The target is a DUF2384 domain-containing protein from Bacteria, and the binder is a minibinder of 82 residues. No binding was measured for anything described here: the structures and the effects of every change are computed predictions.

Target sequence: MNRNNVEDLATGPQGAGRGVDAQRHSGPAIRAFFRISEEWKLSVEEQLDLLGMESRSTFFNWKRAQNARLDRDQLERVSHVLGIYKALRILFPSVEQANAWVKKPNAAPLFEGQPALGRMREGIRGLFAVRSYLDAQRGGWA

Starting binder sequence: MARELLEELFEKVEGMSFEEKIEALADLIDENPEDFKDEEVLADVVELLSGGHYGVARMYLDYKDESEREFAVEVLEELKRR

Folding the sequences together gives this model.
């Protein structure tokens, strides 16, 4: 049943090869981020906050090029965004419901009546908290 | 055809480290863009892996629907096995 376990395929040496330029080859990450951002209908300001960046000019250069050199922090942020997106697609019966969720006011204690996107925009800890919340809803305690 | 090129690659890389196998696969894809033009997910994951972004590569594959990632997963499992 687990012959196609993605976790095993992506596992590599930990810490080995630290001479690799960590900012290289991050194009697929930023392209996935832009696609998710379109599906979630995020504003430029919301996207900047999720990426932890302030430079609008750099952001638009990346969007035009469909490529970017993301630093370690930005890669971790994108990883959380990907995880949130996947969890929503598992939890909700339709793509439309899944994509609407981040902007809907939410009464759960973590969100205090505000959209989850608000927590996600606060920083990487907020992104992690939302991802962890959703993973717990998937029954991921196993 | 991508399959034929991949079968030749798998024999050439047998016994190499995973990092070396990924670099060889990245080179194969770059050298044969027409043969891999329909394998965007494979190309993207190999790019992430060649950059050392293993955690992000895993999340990228998970983000893709099962049908979208099926070929990429098959290739990477075979590459790792060799």
């Amino acid at each position: 049943m687990n012959r196609n376990n993605v976790e095993d395929l992506a596992t590599g040496p930990q810490g080995a090869g630290r001479g690799v330029d960590a900012q290289r080859h991050s194009g697929p990450a930023i392209r996935a981020f832009f696609r998710i951002s379109e599906e979630w209908k995020l504003s430029v300001e919301e996207q900047l906050d999720l990426l932890g960046m302030e430079s609008r000019s750099t952001f638009f250069n990346w969007k035009r090029a469909q490529n970017a050199r993301l630093d370690r922090d930005q890669l971790e942020r994108v990883s959380h965004v990907l995880g949130i997106y996947k969890a929503l697609r598992i939890l909700f019966p339709s793509v439309e419901q899944a994509n609407a969720w981040v902007k809907k006011p939410n009464a759960a204690p973590l969100f205090e009546g505000q959209p989850a996107l608000g927590r996600m925009r606060e920083g990487i800890r907020g992104l992690f908290a939302v991802r962890s919340y959703l993973d717990a809803q998937r029954g991921g305690w196993a | 055809m991508a399959r034929e090129l991949l079968e030749e690659l798998f024999e050439k890389v047998e016994g190499m480290s995973f990092e070396e196998k990924i670099e060889a696969l990245a080179d194969l894809i770059d050298e044969n863009p027409e043969d891999f033009k329909d394998e965007e997910v494979l190309a993207d994951v190999v790019e992430l892996l060649s950059g050392g972004h293993y955690g992000v590569a895993r999340m990228y594959l998970d983000y893709k629907d099962e049908s979208e990632r099926e070929f990429a997963v098959e290739v990477l499992e075979e590459l790792k096995r060799r």

In the starting model, the binder's helices 3 and 4 and the loop between them covered most of the site. From helix 3, D44 and E47 formed salt bridges with the target's R31, and L48 lay against the target's P28. In the loop, H53 hydrogen-bonded through its side chain to the backbone of the target's A22 and R24. From helix 4, Y60 and Y63 reached the target helix containing P28, A32 and I36, while M59 touched S79, L82 and R131. Further out, the binder's Y54, R58 and helix 5 met the target's N-terminal stretch, roughly N4 to P13. One pairing looked awkward: the binder's R69 sat near the target's K86, and both are positively charged.

The opening mutant carried E47S, in helix 3 of the binder. Swapping in this change was predicted to leave a much weaker binder of the target, so the parent sequence stayed as it was. E47 had paired with the target's R31 and lain against H25 and P28. The model could not settle on a reliable placement for the mutant, so the fate of those contacts is unknown. Serine is shorter and uncharged and cannot form that salt bridge, which probably contributed.

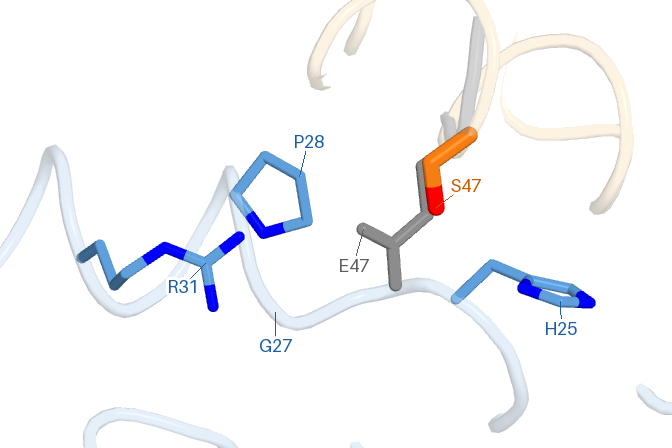
Close-up of E47S laid onto the earlier pose, with the old side chain gray, the new one orange, and the target's H25, G27, P28 and R31 blue. These views use one predicted model apiece and draw its polar contacts as dashes; the text counts only contacts that most of the models share.

The next mutant carried R69G, in helix 5. With it, the protein was probably a far weaker binder than the parent sequence, which was kept. This is surprising on charge alone, since the change removed the arginine sitting near the target's K86. No dependable pose came back, and the contacts do not explain the loss. Glycine is very flexible and tends to loosen helices, which may have mattered more than the relief of like charges.

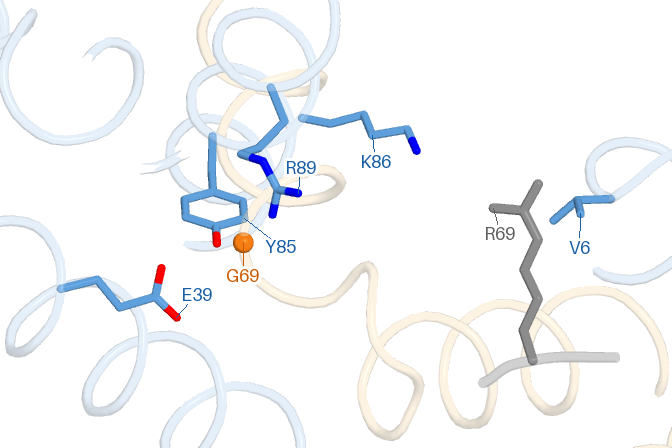
Close-up of R69G laid onto the earlier pose, with the target's V6, E39, Y85, K86 and R89.

Y63E followed, in the middle of helix 4. Computationally, this mutant bound far less favorably than the parent sequence, and the change was dropped. Y63 had nestled among the target's A32, I36, L82 and Y85, a largely greasy pocket. With glutamate there, the complex could not be modelled with confidence. A likely reason is that a charged side chain is poorly suited to such surroundings.

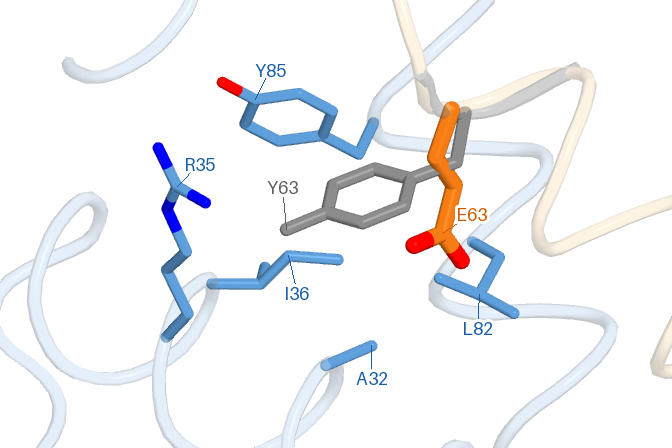
Close-up of Y63E laid onto the earlier pose, with the target's A32, R35, I36, L82 and Y85.

Next came E19K, in helix 2. In terms of predicted binding, it was a large step backward from the parent sequence, which again stood. E19 had only one listed contact, against the target's P13. The change reversed the side chain's charge, but proline carries none, so that contact does not account for so large an effect. The mutant's own pose was too uncertain to help.

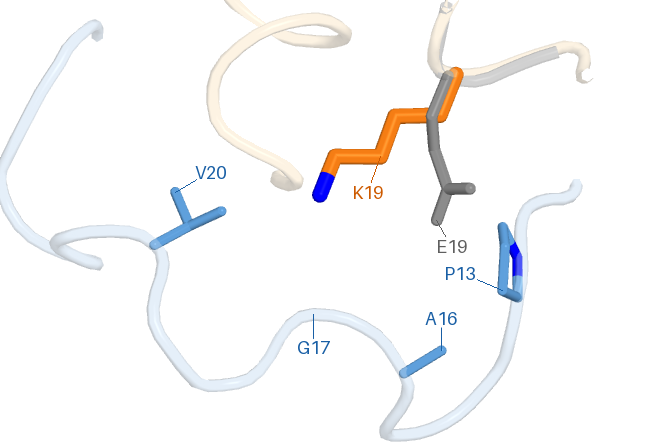
Close-up of E19K laid onto the earlier pose, with the target's P13, A16, G17 and V20.

E39Y lay in the loop between helices 2 and 3. Swapping it in was predicted to leave a much stronger binder of the target, and the change was carried into the parent sequence. Nothing at the interface explains this: neither the old glutamate nor the new tyrosine had a lasting contact with the target. The change did replace a negative charge with an aromatic ring, so the benefit may arise within the binder itself, but the model does not show how.

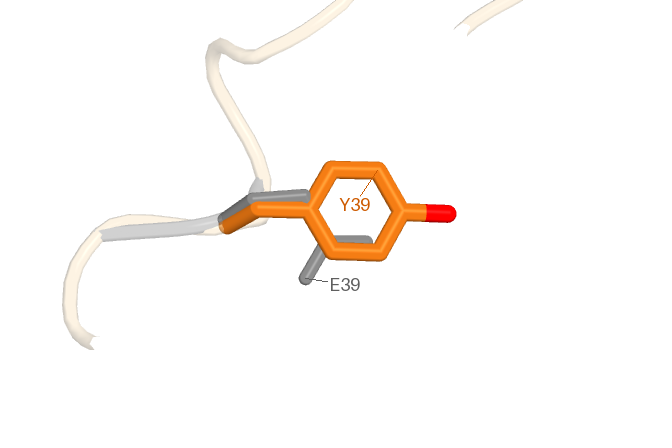
Close-up of E39Y, with no target residue close enough to be drawn.

With E39Y in place, the next mutant added Y63L. It was probably a much weaker binder than the parent sequence, and Y63 was retained. The tyrosine still lay against the target's A32, I36, L82 and Y85. Leucine is greasy too, yet no trustworthy placement emerged. Together with Y63E, this suggests that greasiness alone is not enough here; leucine lacks both the aromatic ring and the hydroxyl.

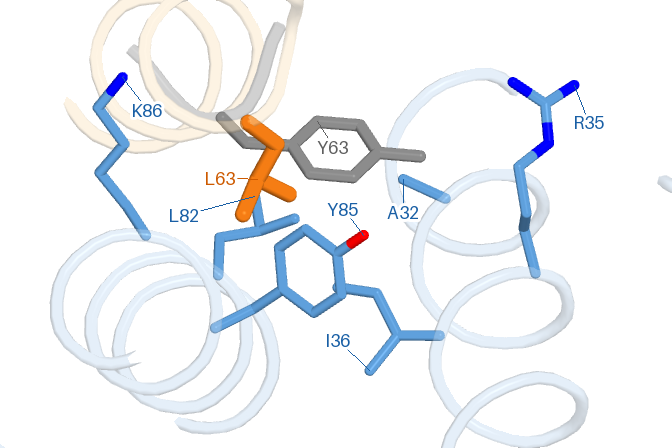
Close-up of Y63L laid onto the earlier pose, with the target's A32, R35, I36, L82, Y85 and K86.

Y54L was at the start of helix 4. Computationally, the mutant bound about as well as the parent sequence, and the change was not adopted. Y54 had touched the target's G12 and P13; leucine held no lasting contact. The whole pose shifted, and R58 of the binder lost its contacts with the target's V6, E7 and A10. That so much could go at so little predicted cost suggests these outer contacts contributed little.

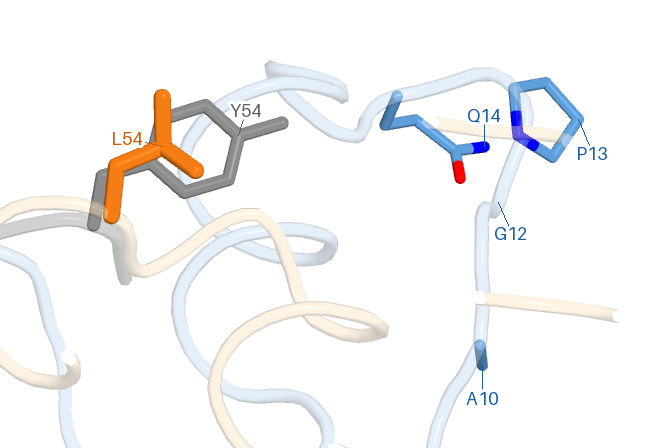
Close-up of Y54L, with the target's A10, G12, P13 and Q14.

G52W placed the largest natural side chain in the loop between helices 3 and 4. In terms of predicted binding, it was a large step backward from the parent sequence, so the glycine stayed. G52 had made only slight contact with the target's R18. The mutant gave no reliable pose, but tryptophan's bulk probably could not be fitted into this close stretch of the interface.

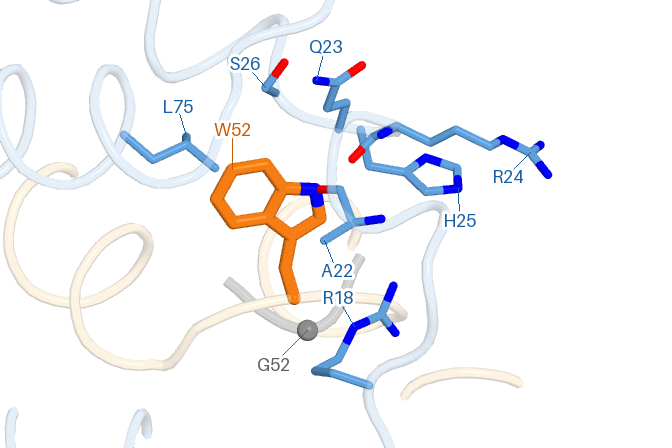
Close-up of G52W laid onto the earlier pose, with the target's R18, A22, Q23, R24, H25, S26 and L75.

Y54K returned to the start of helix 4. Swapping it in was predicted to leave a much weaker binder of the target, and Y54 remained. As with Y54L, the new side chain found no steady partner, and R58 lost its contacts with E7 and A10; E77 of the binder also let go of the target's L9. Since leucine lost similar contacts without harm, the lost contacts alone are a poor explanation. Lysine's positive charge is the more likely problem.

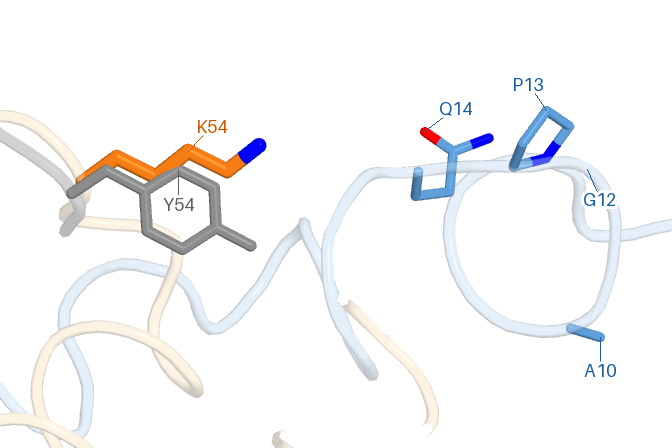
Close-up of Y54K, with the target's A10, G12, P13 and Q14.

G51L changed the end of helix 3. The mutant was probably a far weaker binder than the parent sequence, which was left unaltered. G51 had only grazed the target's R18, A22, R24 and H25. Leucine settled against R24 and H25, but E47 lost its contact with H25, and H53 lost both hydrogen bonds to the backbone of A22 and R24. The added bulk seems to have displaced better contacts nearby.

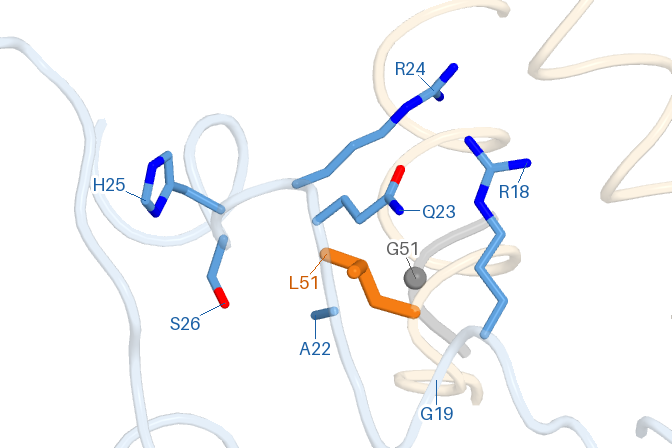
Close-up of G51L, with the target's R18, G19, A22, Q23, R24, H25 and S26.

Y63V put a smaller, branched side chain in helix 4. Computationally, it bound far less favorably than the parent sequence, and the tyrosine was kept. The contacts at stake were again those with the target's A32, I36, L82 and Y85, and the model offered no firm pose to replace them. Valine is greasy but much smaller than tyrosine, so it would probably fill the pocket poorly.

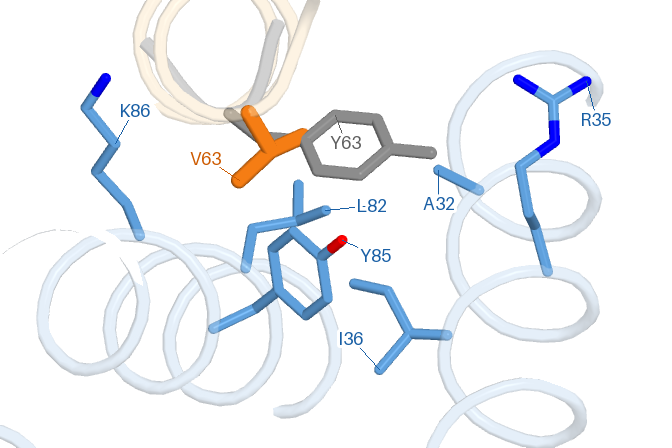
Close-up of Y63V laid onto the earlier pose, with the target's A32, R35, I36, L82, Y85 and K86.

L48K was in helix 3, facing the target's P28. In terms of predicted binding, it was a large step backward from the parent sequence, so L48 stayed. Leucine had made a simple greasy contact with the proline. The mutant's placement was too uncertain to read, but a charged lysine is a poor substitute for that kind of contact, which probably explains at least part of the loss.

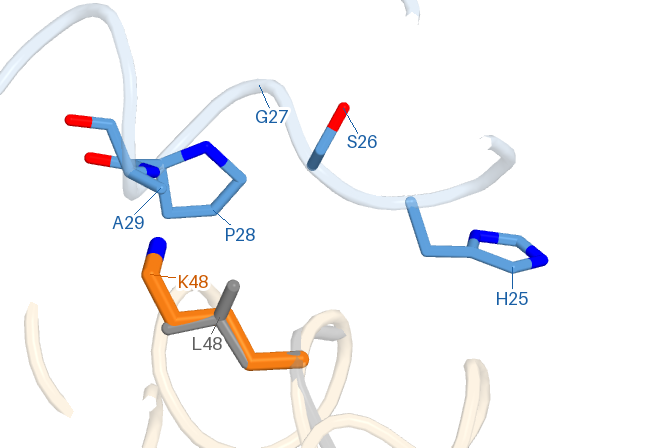
Close-up of L48K laid onto the earlier pose, with the target's H25, S26, G27, P28 and A29.

Y63M brought a long, flexible, greasy side chain to helix 4. Swapping it in was predicted to leave a much weaker binder of the target, and the parent sequence did not change. Methionine is closer to tyrosine in length than valine is, yet the model still could not place the complex securely against A32, I36, L82 and Y85. What glutamate, leucine, valine and methionine all lack is tyrosine's ring and hydroxyl; these mutants cannot say which matters more.

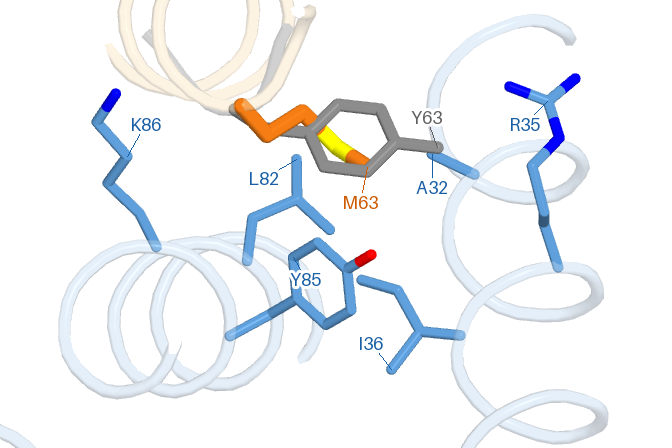
Close-up of Y63M, with the target's A32, R35, I36, L82, Y85 and K86.

E77K reversed a charge in helix 5. The mutant was probably no different a binder from the parent sequence, and the change was not carried forward. E77 had hydrogen-bonded to the target's N5 and lain against L9. Lysine kept neither contact, while Y54 of the binder picked up one with A10. As with Y54L, losing contacts to the target's N-terminal stretch appeared to cost little.

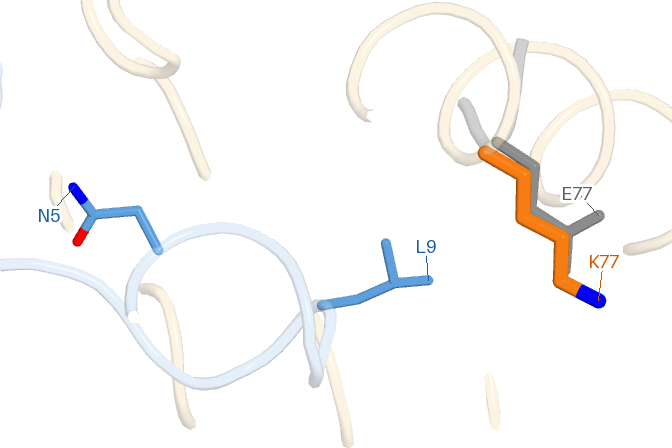
Close-up of E77K, with the target's N5 and L9.

M59D exchanged a greasy side chain for an acidic one in helix 4. Computationally, the mutant bound more favorably than the parent sequence, and the change joined E39Y in it. M59 had lain against the target's S79, L82 and R131. Aspartate kept contact with S79 and L82, and added a hydrogen bond to S79 and a salt bridge with R131. Y54 lost its contact with G12. The new pairing of opposite charges is the likeliest source of the gain.

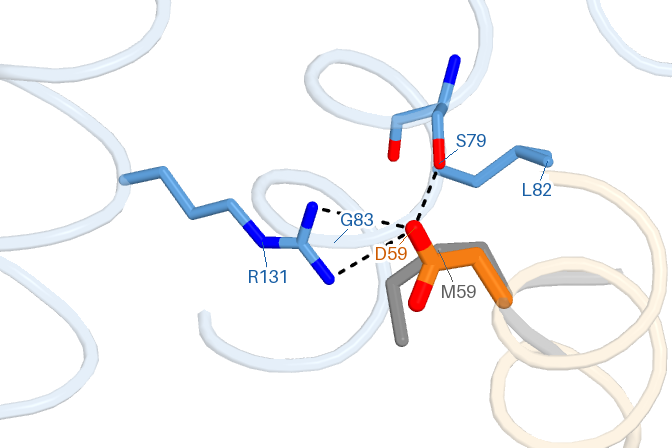
Close-up of M59D, with the target's S79, L82, G83 and R131.

G55F, near the start of helix 4, was made with both E39Y and M59D present. In terms of predicted binding, it was neither a gain nor a loss relative to the parent sequence, and G55 was retained. The glycine had only brushed the target's S79; phenylalanine lay against R3 instead. That new contact, again with the target's N-terminal stretch, brought no visible benefit.

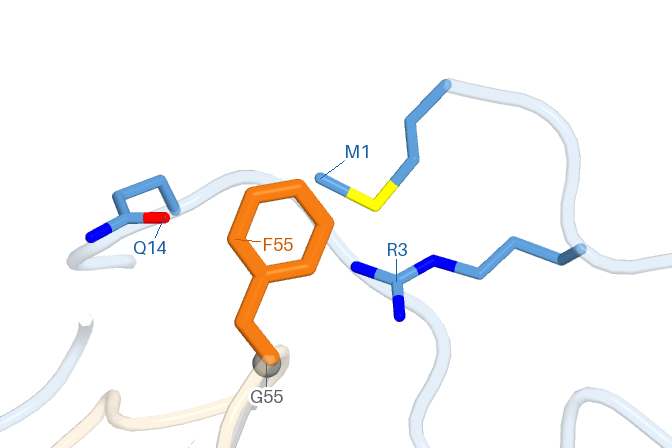
Close-up of G55F, with the target's M1, R3 and Q14.

The best design overall was therefore the starting sequence with E39Y plus M59D, predicted to bind far better than the start.

Final binder sequence: MARELLEELFEKVEGMSFEEKIEALADLIDENPEDFKDYEVLADVVELLSGGHYGVARDYLDYKDESEREFAVEVLEELKRR

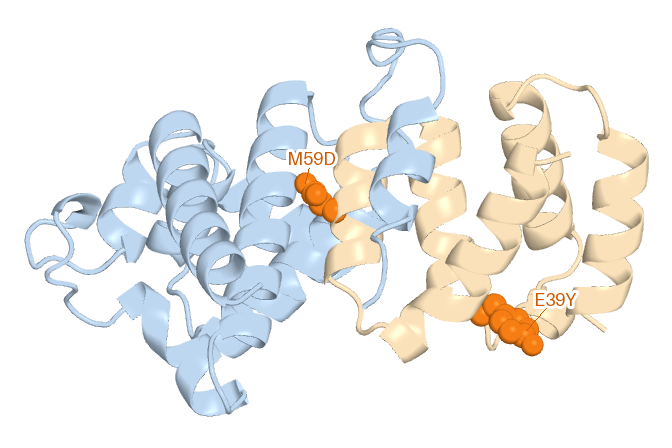
The whole final complex, with the target pale blue, the binder pale orange, and the side chains that differ from the start shown as orange spheres.

The predictions favor a binder that concentrates on the target's P28 to I36 helix, the A22 to H25 loop, and the patch formed by S79, L82, Y85 and R131. Position 63 carries much of this and favors tyrosine: an acid and three greasy replacements all fared far worse. Position 59 favors aspartate, which can pair with R131. Position 47 favors glutamate over serine beside R31 and H25, and position 48 favors a greasy side chain over lysine against P28. D44, H53 and Y60 also held contacts in the final model, but were never varied.

Positions 51 and 52 favor glycine, since the bulky replacements tried there did badly. Contacts with the target's N-terminal stretch look less valuable: Y54L and E77K lost some at little predicted cost, though Y54K warns against a positive charge at position 54. E19K and R69G are best avoided, even though their contacts do not explain why. E39Y is worth keeping on the strength of its large predicted gain, with its cause still open.